Biochemist: What is the target?

Structural biologist: A phage protein from Bacillus subtilis, possibly just one domain. Its site is mostly helical, with some loop residues, and mixes hydrophobic and polar side chains.

Biochemist: The target sequence is MKIIKELERGINRLKAKDPFDEAASNLIICIAAYCSEAKINLTTEDGKLNTDLLTRLIEDMPKVIHDLDDSSDAKQYFNHHFGQLALPLLESIKTMAMSVVRHFD
The starting design, an 88-residue minibinder, is SFIKEIYEFIEEVIEFKSSDAKALSKAKNIPPSLRKILRKIIKESIEDLEEVLNILSLLKDNSEIYKELKKRAEKALEKFKKLLKAYQ

The predicted pose of the binder on its target:
Amino acid sequence: MKIIKELERGINRLKAKDPFDEAASNLIICIAAYCSEAKINLTTEDGKLNTDLLTRLIEDMPKVIHDLDDSSDAKQYFNHHFGQLALPLLESIKTMAMSVVRHFD
Amino acid sequence: SFIKEIYEFIEEVIEFKSSDAKALSKAKNIPPSLRKILRKIIKESIEDLEEVLNILSLLKDNSEIYKELKKRAEKALEKFKKLLKAYQ
Repeated sequence: MKIIKELERGINRLKAKDPFDEAASNLIICIAAYCSEAKINLTTEDGKLNTDLLTRLIEDMPKVIHDLDDSSDAKQYFNHHFGQLALPLLESIKTMAMSVVRHFD
Repeated sequence: SFIKEIYEFIEEVIEFKSSDAKALSKAKNIPPSLRKILRKIIKESIEDLEEVLNILSLLKDNSEIYKELKKRAEKALEKFKKLLKAYQ
């Protein structure tokens, strides 16, 4: 009985994470991987984060991914995490990721 | 069954975390503000994998799936610990 309660508590902790926050985190990881692969510099001349570029990449990422070669690590990552999502759900994730970027700094 | 459903869930968590670790290890030239966001994500993933290992320790039924998932979770956790250092 006590072991089953501990199992349920552990599983519920993992499941209780906000799925939109987690998906937004995955989209941000995807963009970091894409920029590294594509040699896109997210740093401004001042050494700061180019938030305008990052925002545009968040908005455009599904289209950018679609046009990549199937061997792309960023495309494989994106399809693994988002490949089965309905379009309205993906739009909500993009909005959440933009909020994270704007709020952070 | 209840136990089978737990193993299926745990395997899914491990698979996604392993994909995250691979992507994070390949990302380069990350600006400081973005590194800070990614470092927080790495810390949360460490906590999640520690919870996965705790769940597995409660099951410890000596099945082949138990042994496989324990190895994969430990490997993923080690990758994230290295990533945390790299993302300081």
How do they meet?

Structural biologist: Two binder helices cover target residues including Ile11, Leu14, Ile29 and Tyr77, while their connecting loop lies by target Leu42 and Thr43. Every structure and binding outcome here is computed, not measured.

Biochemist: What does p.Ile30Glu do in that binder loop?

Structural biologist: It is predicted to boost binding and becomes the working design. Isoleucine has no stable contact, and glutamate only grazes target Leu42 and Thr43. Binder Lys28 trades its hydrogen bond to target Ser36 for one to Ala32, so the benefit may be indirect.

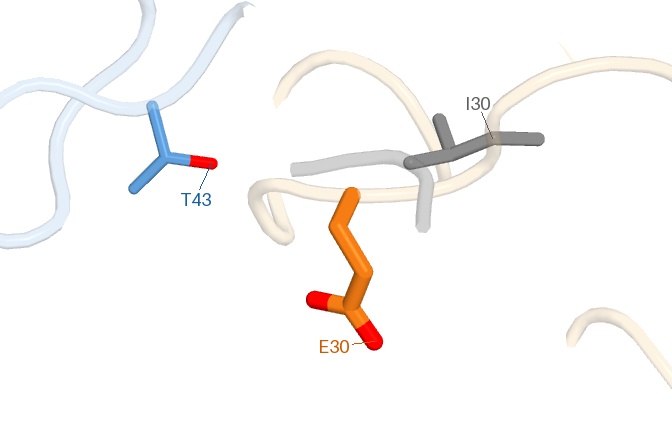
p.Ile30Glu near target Thr43, with the old side chain gray, the new one orange and target residues blue. Only one of the repeated predictions is pictured each time, with dashes for its possible hydrogen bonds; the text follows the consensus of the predictions, so the two can differ.

Biochemist: And then p.Glu30Arg?

Structural biologist: This is a better predicted binder again, so arginine stays. It makes no lasting contact, but binder Asn29 gains hydrogen bonds to target Asn41 and Thr43, while Lys28 loses its recent contacts. Since both charges improve on isoleucine, a polar residue may simply suit this loop.

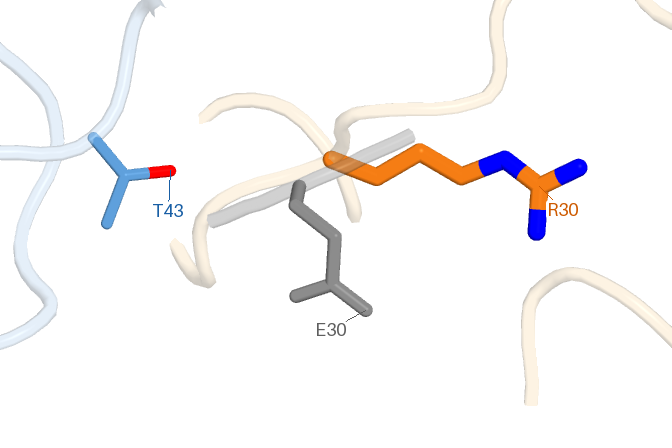
p.Glu30Arg near target Thr43.

Biochemist: What about p.Asp20Asn, in the first helix?

Structural biologist: It is expected to reduce affinity sharply and is dropped. Aspartate hydrogen-bonds to target Tyr77 and His81. Asparagine swaps His81 for target Asn26, and binder Asn29 loses its new bonds. The charged carboxylate probably suits this polar cluster better than an amide.

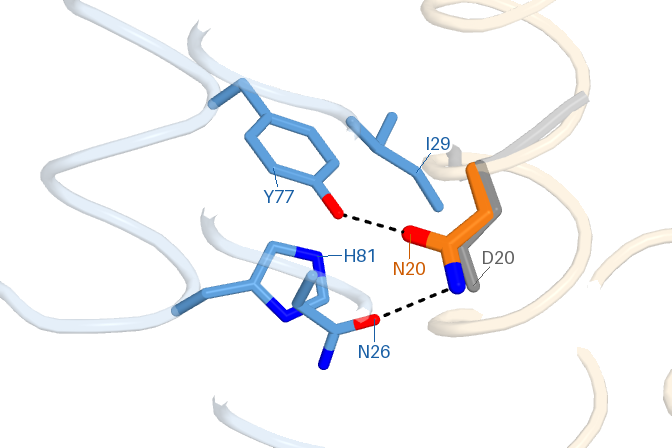
p.Asp20Asn with target Asn26, Ile29, Tyr77 and His81.

Biochemist: How does p.Phe2Leu/p.Ser33Gln fare?

Structural biologist: The mutant is predicted to bind worse, and neither mutation is kept. Leucine gives up phenylalanine's contact with target Ile4. Glutamine, like serine, touches target Phe104, and adds a hydrogen bond to the target's Leu49 backbone. This pair alone cannot assign blame.

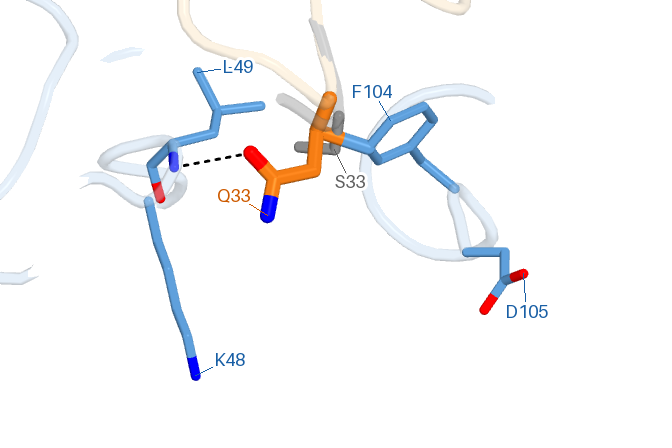
p.Ser33Gln with target Leu49 and Phe104.

Biochemist: And p.Ala23Met/p.Glu47Ala?

Structural biologist: Together they are expected to enhance affinity, and both join the working design. Ala23 touches only target Tyr77, whereas methionine also reaches Ile29, Ala33, Asp73 and Ala74. Position 47 goes from no stable contact to brushing target Arg13, and binder Asp20 loses its bond to target His81. A flexible hydrophobic chain filling space between target helices is a plausible explanation, though neither mutation is isolated.

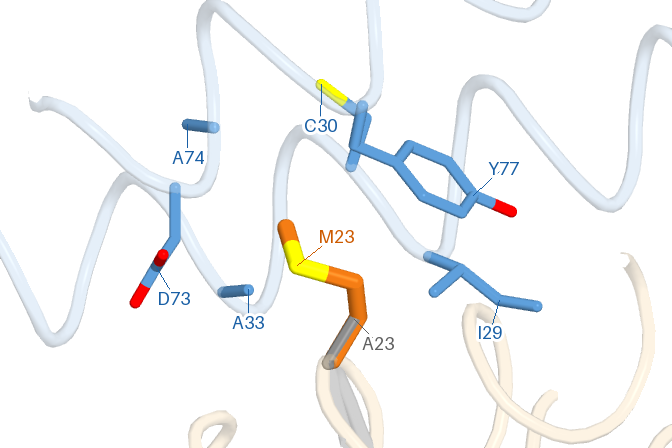
p.Ala23Met among target Ile29, Ala33, Asp73, Ala74 and Tyr77.

Biochemist: What happens with p.Leu34Met/p.Ala47Val, in the second helix?

Structural biologist: That is a far poorer predicted binder, so it is discarded. Leu34 rests against target Leu49, while methionine only skims it and nearby residues. Val47 has no stable partner, and binder Asn29 loses hold of target Leu42. Disturbed packing around the loop could be responsible, but the mutations come together.

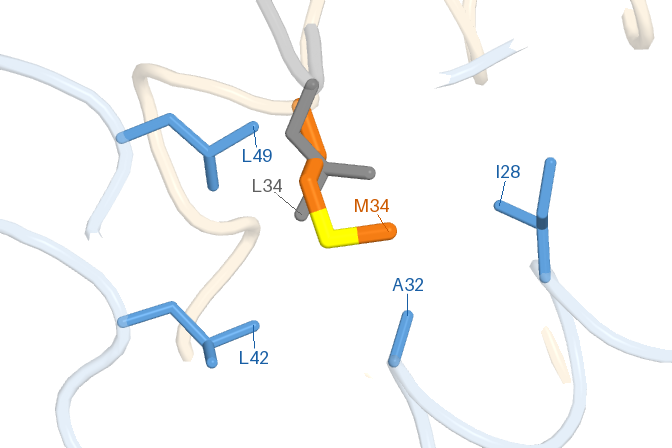
p.Leu34Met with target Ile28, Ala32, Leu42 and Leu49.

Biochemist: What of p.Lys28Thr?

Structural biologist: Predicted binding is essentially unchanged, so lysine stays. Both residues make a backbone hydrogen bond to target Ser36, which needs no particular side chain. Threonine adds another bond to that serine without evident benefit.

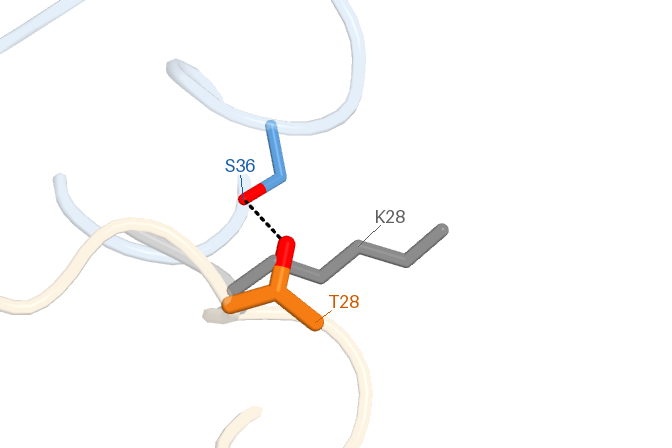
p.Lys28Thr beside target Ser36.

Biochemist: And its neighbor, p.Asn29Asp?

Structural biologist: Expected affinity holds level, and asparagine remains. Aspartate loses the bond to target Asn41 but keeps those to Leu42 and Thr43. Either short polar side chain seems able to engage this target loop.

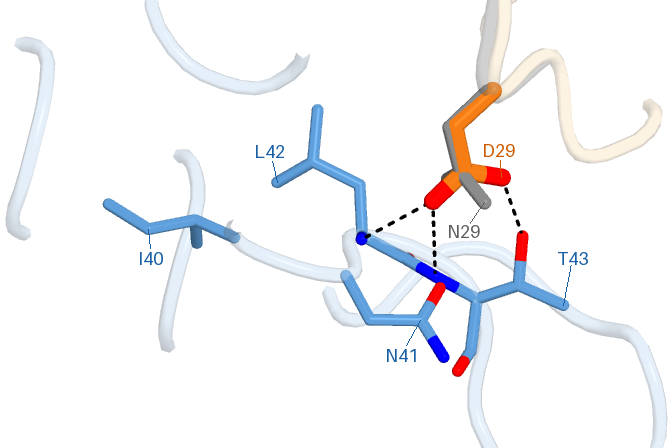
p.Asn29Asp with target Asn41, Leu42 and Thr43.

Biochemist: How about p.Ser33Glu/p.Glu51Tyr?

Structural biologist: The pair is predicted to diminish binding and is set aside. Unlike the loosely touching serine, Glu33 lies against target Lys48 and Leu49, bonding to the latter's backbone, while binder Leu34 loses Leu49. Tyr51 keeps target Arg13 and Leu14 but loses Gly10, and removes a negative charge beside that arginine. Either mutation could be costly.

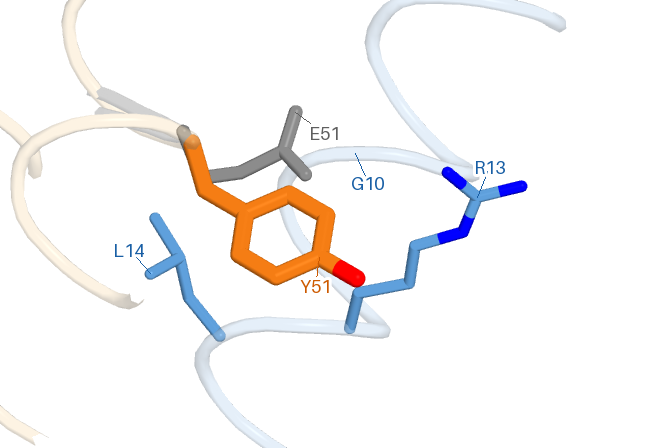
p.Glu51Tyr with target Gly10, Arg13 and Leu14.

Biochemist: What does p.Lys22Gln do?

Structural biologist: It makes no real difference to predicted binding and is not adopted. Lysine's salt bridge to target Asp73 disappears with nothing replacing it, so that ion pair appears dispensable.

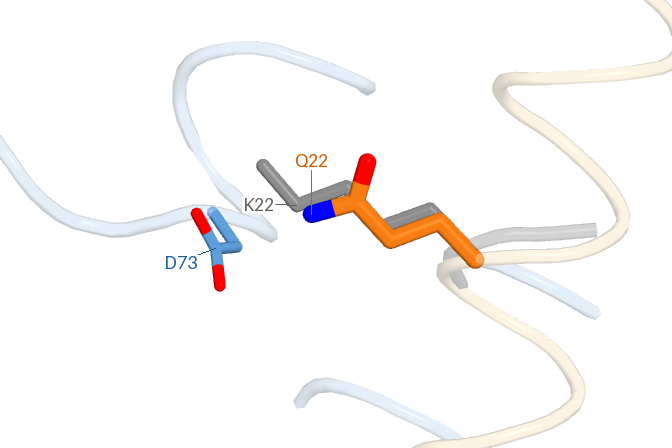
p.Lys22Gln near target Asp73.

Biochemist: And the charge reversal p.Asp48Lys?

Structural biologist: The mutant is predicted to bind about equally well, so aspartate stays. A salt bridge to target Lys17 gives way to one with target Glu22, and contact with Leu14 persists. With both charges nearby, the target can apparently accommodate either sign.

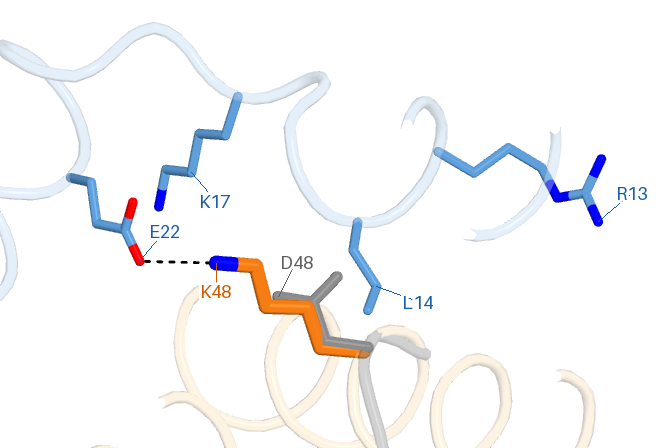
p.Asp48Lys with target Leu14, Lys17 and Glu22.

Biochemist: What about p.Ile6Val/p.Met23Leu?

Structural biologist: This is a poorer predicted binder and goes no further. Valine keeps isoleucine's contact with target Ile11, though it is smaller. Leucine retains most of methionine's partners but misses target Ala74, and binder Leu34 loses target Leu49. Shorter reach may matter at either position.

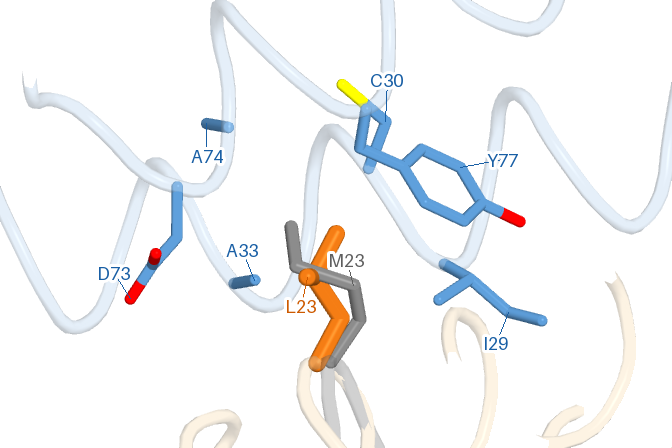
p.Met23Leu among target Ile29, Ala33, Asp73, Ala74 and Tyr77.

Biochemist: And p.Phe2Leu alone?

Structural biologist: Expected affinity is much the same despite the lost contact with target Ile4, and phenylalanine stays. That points toward p.Ser33Gln as the liability in the earlier pair, although the working design has since changed.

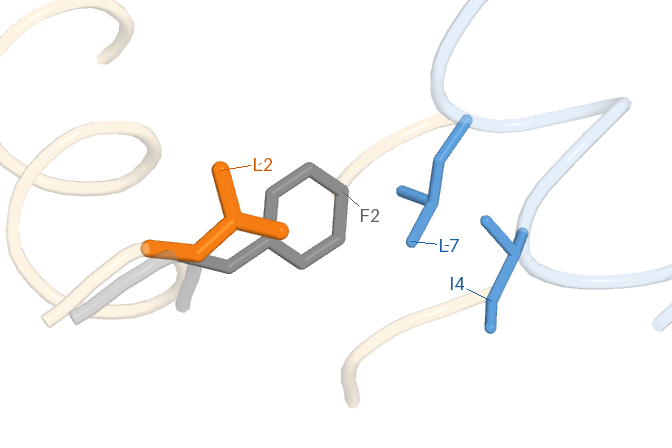
p.Phe2Leu near target Ile4 and Leu7.

Biochemist: What about p.Phe2Tyr?

Structural biologist: It leaves predicted binding level and is not kept. Tyrosine leaves target Ile4 and only brushes Leu7 and Glu8, again suggesting that this end of the binder contributes little.

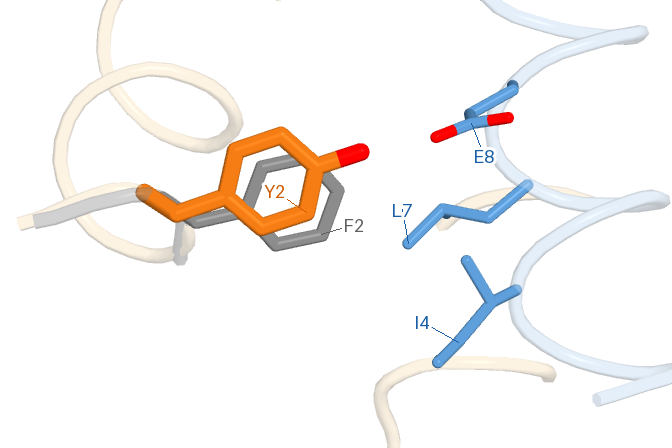
p.Phe2Tyr with target Ile4, Leu7 and Glu8.

Biochemist: How does p.Ser19Arg/p.Leu59Met do?

Structural biologist: No appreciable change in affinity is expected, so neither carries forward. Arginine keeps serine's contact with target Tyr77 and extends to His80. Methionine substitutes for leucine against target Leu7, preserving a hydrophobic contact.

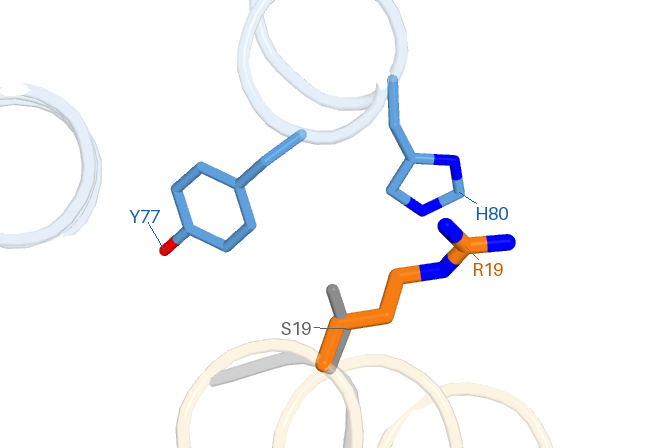
p.Ser19Arg with target Tyr77 and His80.

Biochemist: And p.Ala47Trp?

Structural biologist: Predicted binding is comparable, and alanine remains. Alanine only grazes target Arg13, and tryptophan finds no stable partner. This tolerance makes position 23 the likelier source of the earlier gain, and position 34 of the steep loss, without proving either.

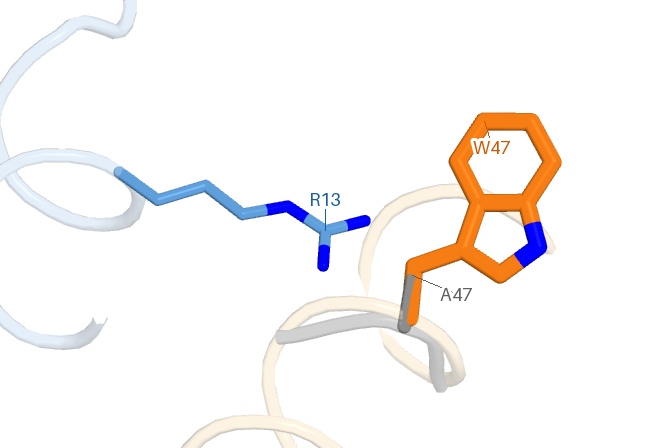
p.Ala47Trp near target Arg13.

Biochemist: What does p.Lys26Ile do?

Structural biologist: It is predicted to bind similarly, so lysine is retained. The salt bridge to target Asp73 goes, but isoleucine still touches that residue, adds target Ala33 and preserves the backbone hydrogen bond to Ser36. Packing may compensate for the charge.

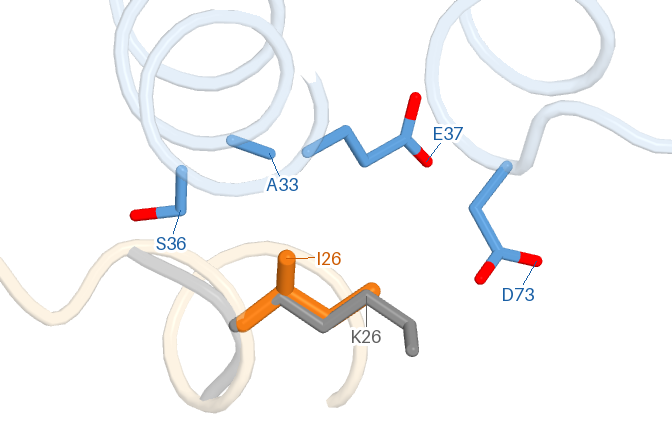
p.Lys26Ile with target Ala33, Ser36 and Asp73.

Biochemist: And p.Lys28Gly/p.Ser57Lys?

Structural biologist: These are predicted to diminish binding greatly and are dropped. Position 57 has no stable contact either way. Gly28 loses the backbone bond to target Ser36, while binder Asn29 loses target Leu42 and binder Leu38 loses target Ile29. Since threonine is tolerated at 28, glycine's flexibility may unsettle the loop, though it is not tested alone.

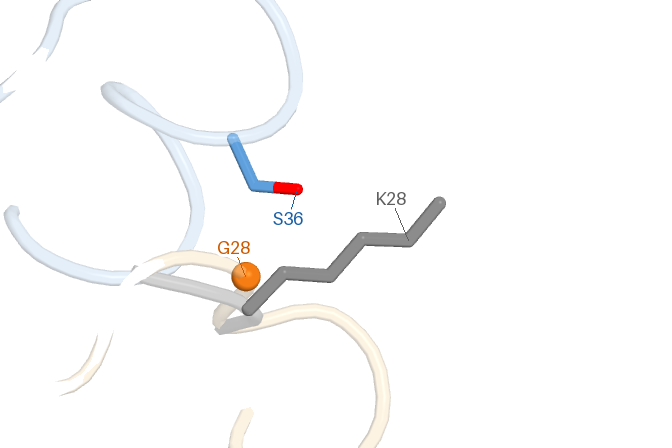
p.Lys28Gly beside target Ser36.

Biochemist: Which design comes out best overall?

Structural biologist: It is p.Ala23Met/p.Ile30Arg/p.Glu47Ala, a far better predicted binder than the start, with a confidently modelled interface.
Its sequence is SFIKEIYEFIEEVIEFKSSDAKMLSKAKNRPPSLRKILRKIIKESIADLEEVLNILSLLKDNSEIYKELKKRAEKALEKFKKLLKAYQ

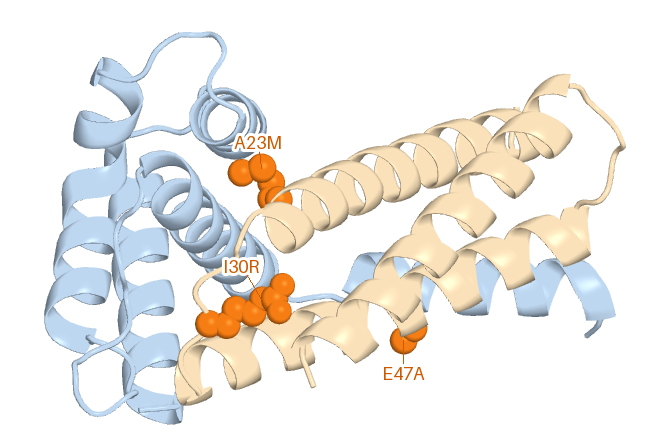
The final complex, with the target pale blue, the binder pale orange and side chains that differ from the start as orange spheres.

Biochemist: What does this target want from a binder?

Structural biologist: The predictions favor aspartate at binder position 20, bonded to target Tyr77, and probably methionine at 23, reaching between target Ile29 and Ala74. In the loop, they favor backbone bonding to target Ser36, asparagine or aspartate at 29 against target Leu42 and Thr43, and a charged residue over isoleucine at 30.

Hydrophobic contacts also run through the modelled interface: binder Phe9 and Ile55 on target Ile11, Leu34 on target Leu49, and Ile37 on target Phe104, though none is tested singly. Binder positions 2, 22, 26, 47 and 48 tolerate the single mutations tried.

The clearest thing to avoid is asparagine at 20. Evidence from paired mutations also argues against glycine at 28, methionine at 34 and long polar side chains at 33, and more weakly against shortening 6 or 23 or placing tyrosine at 51.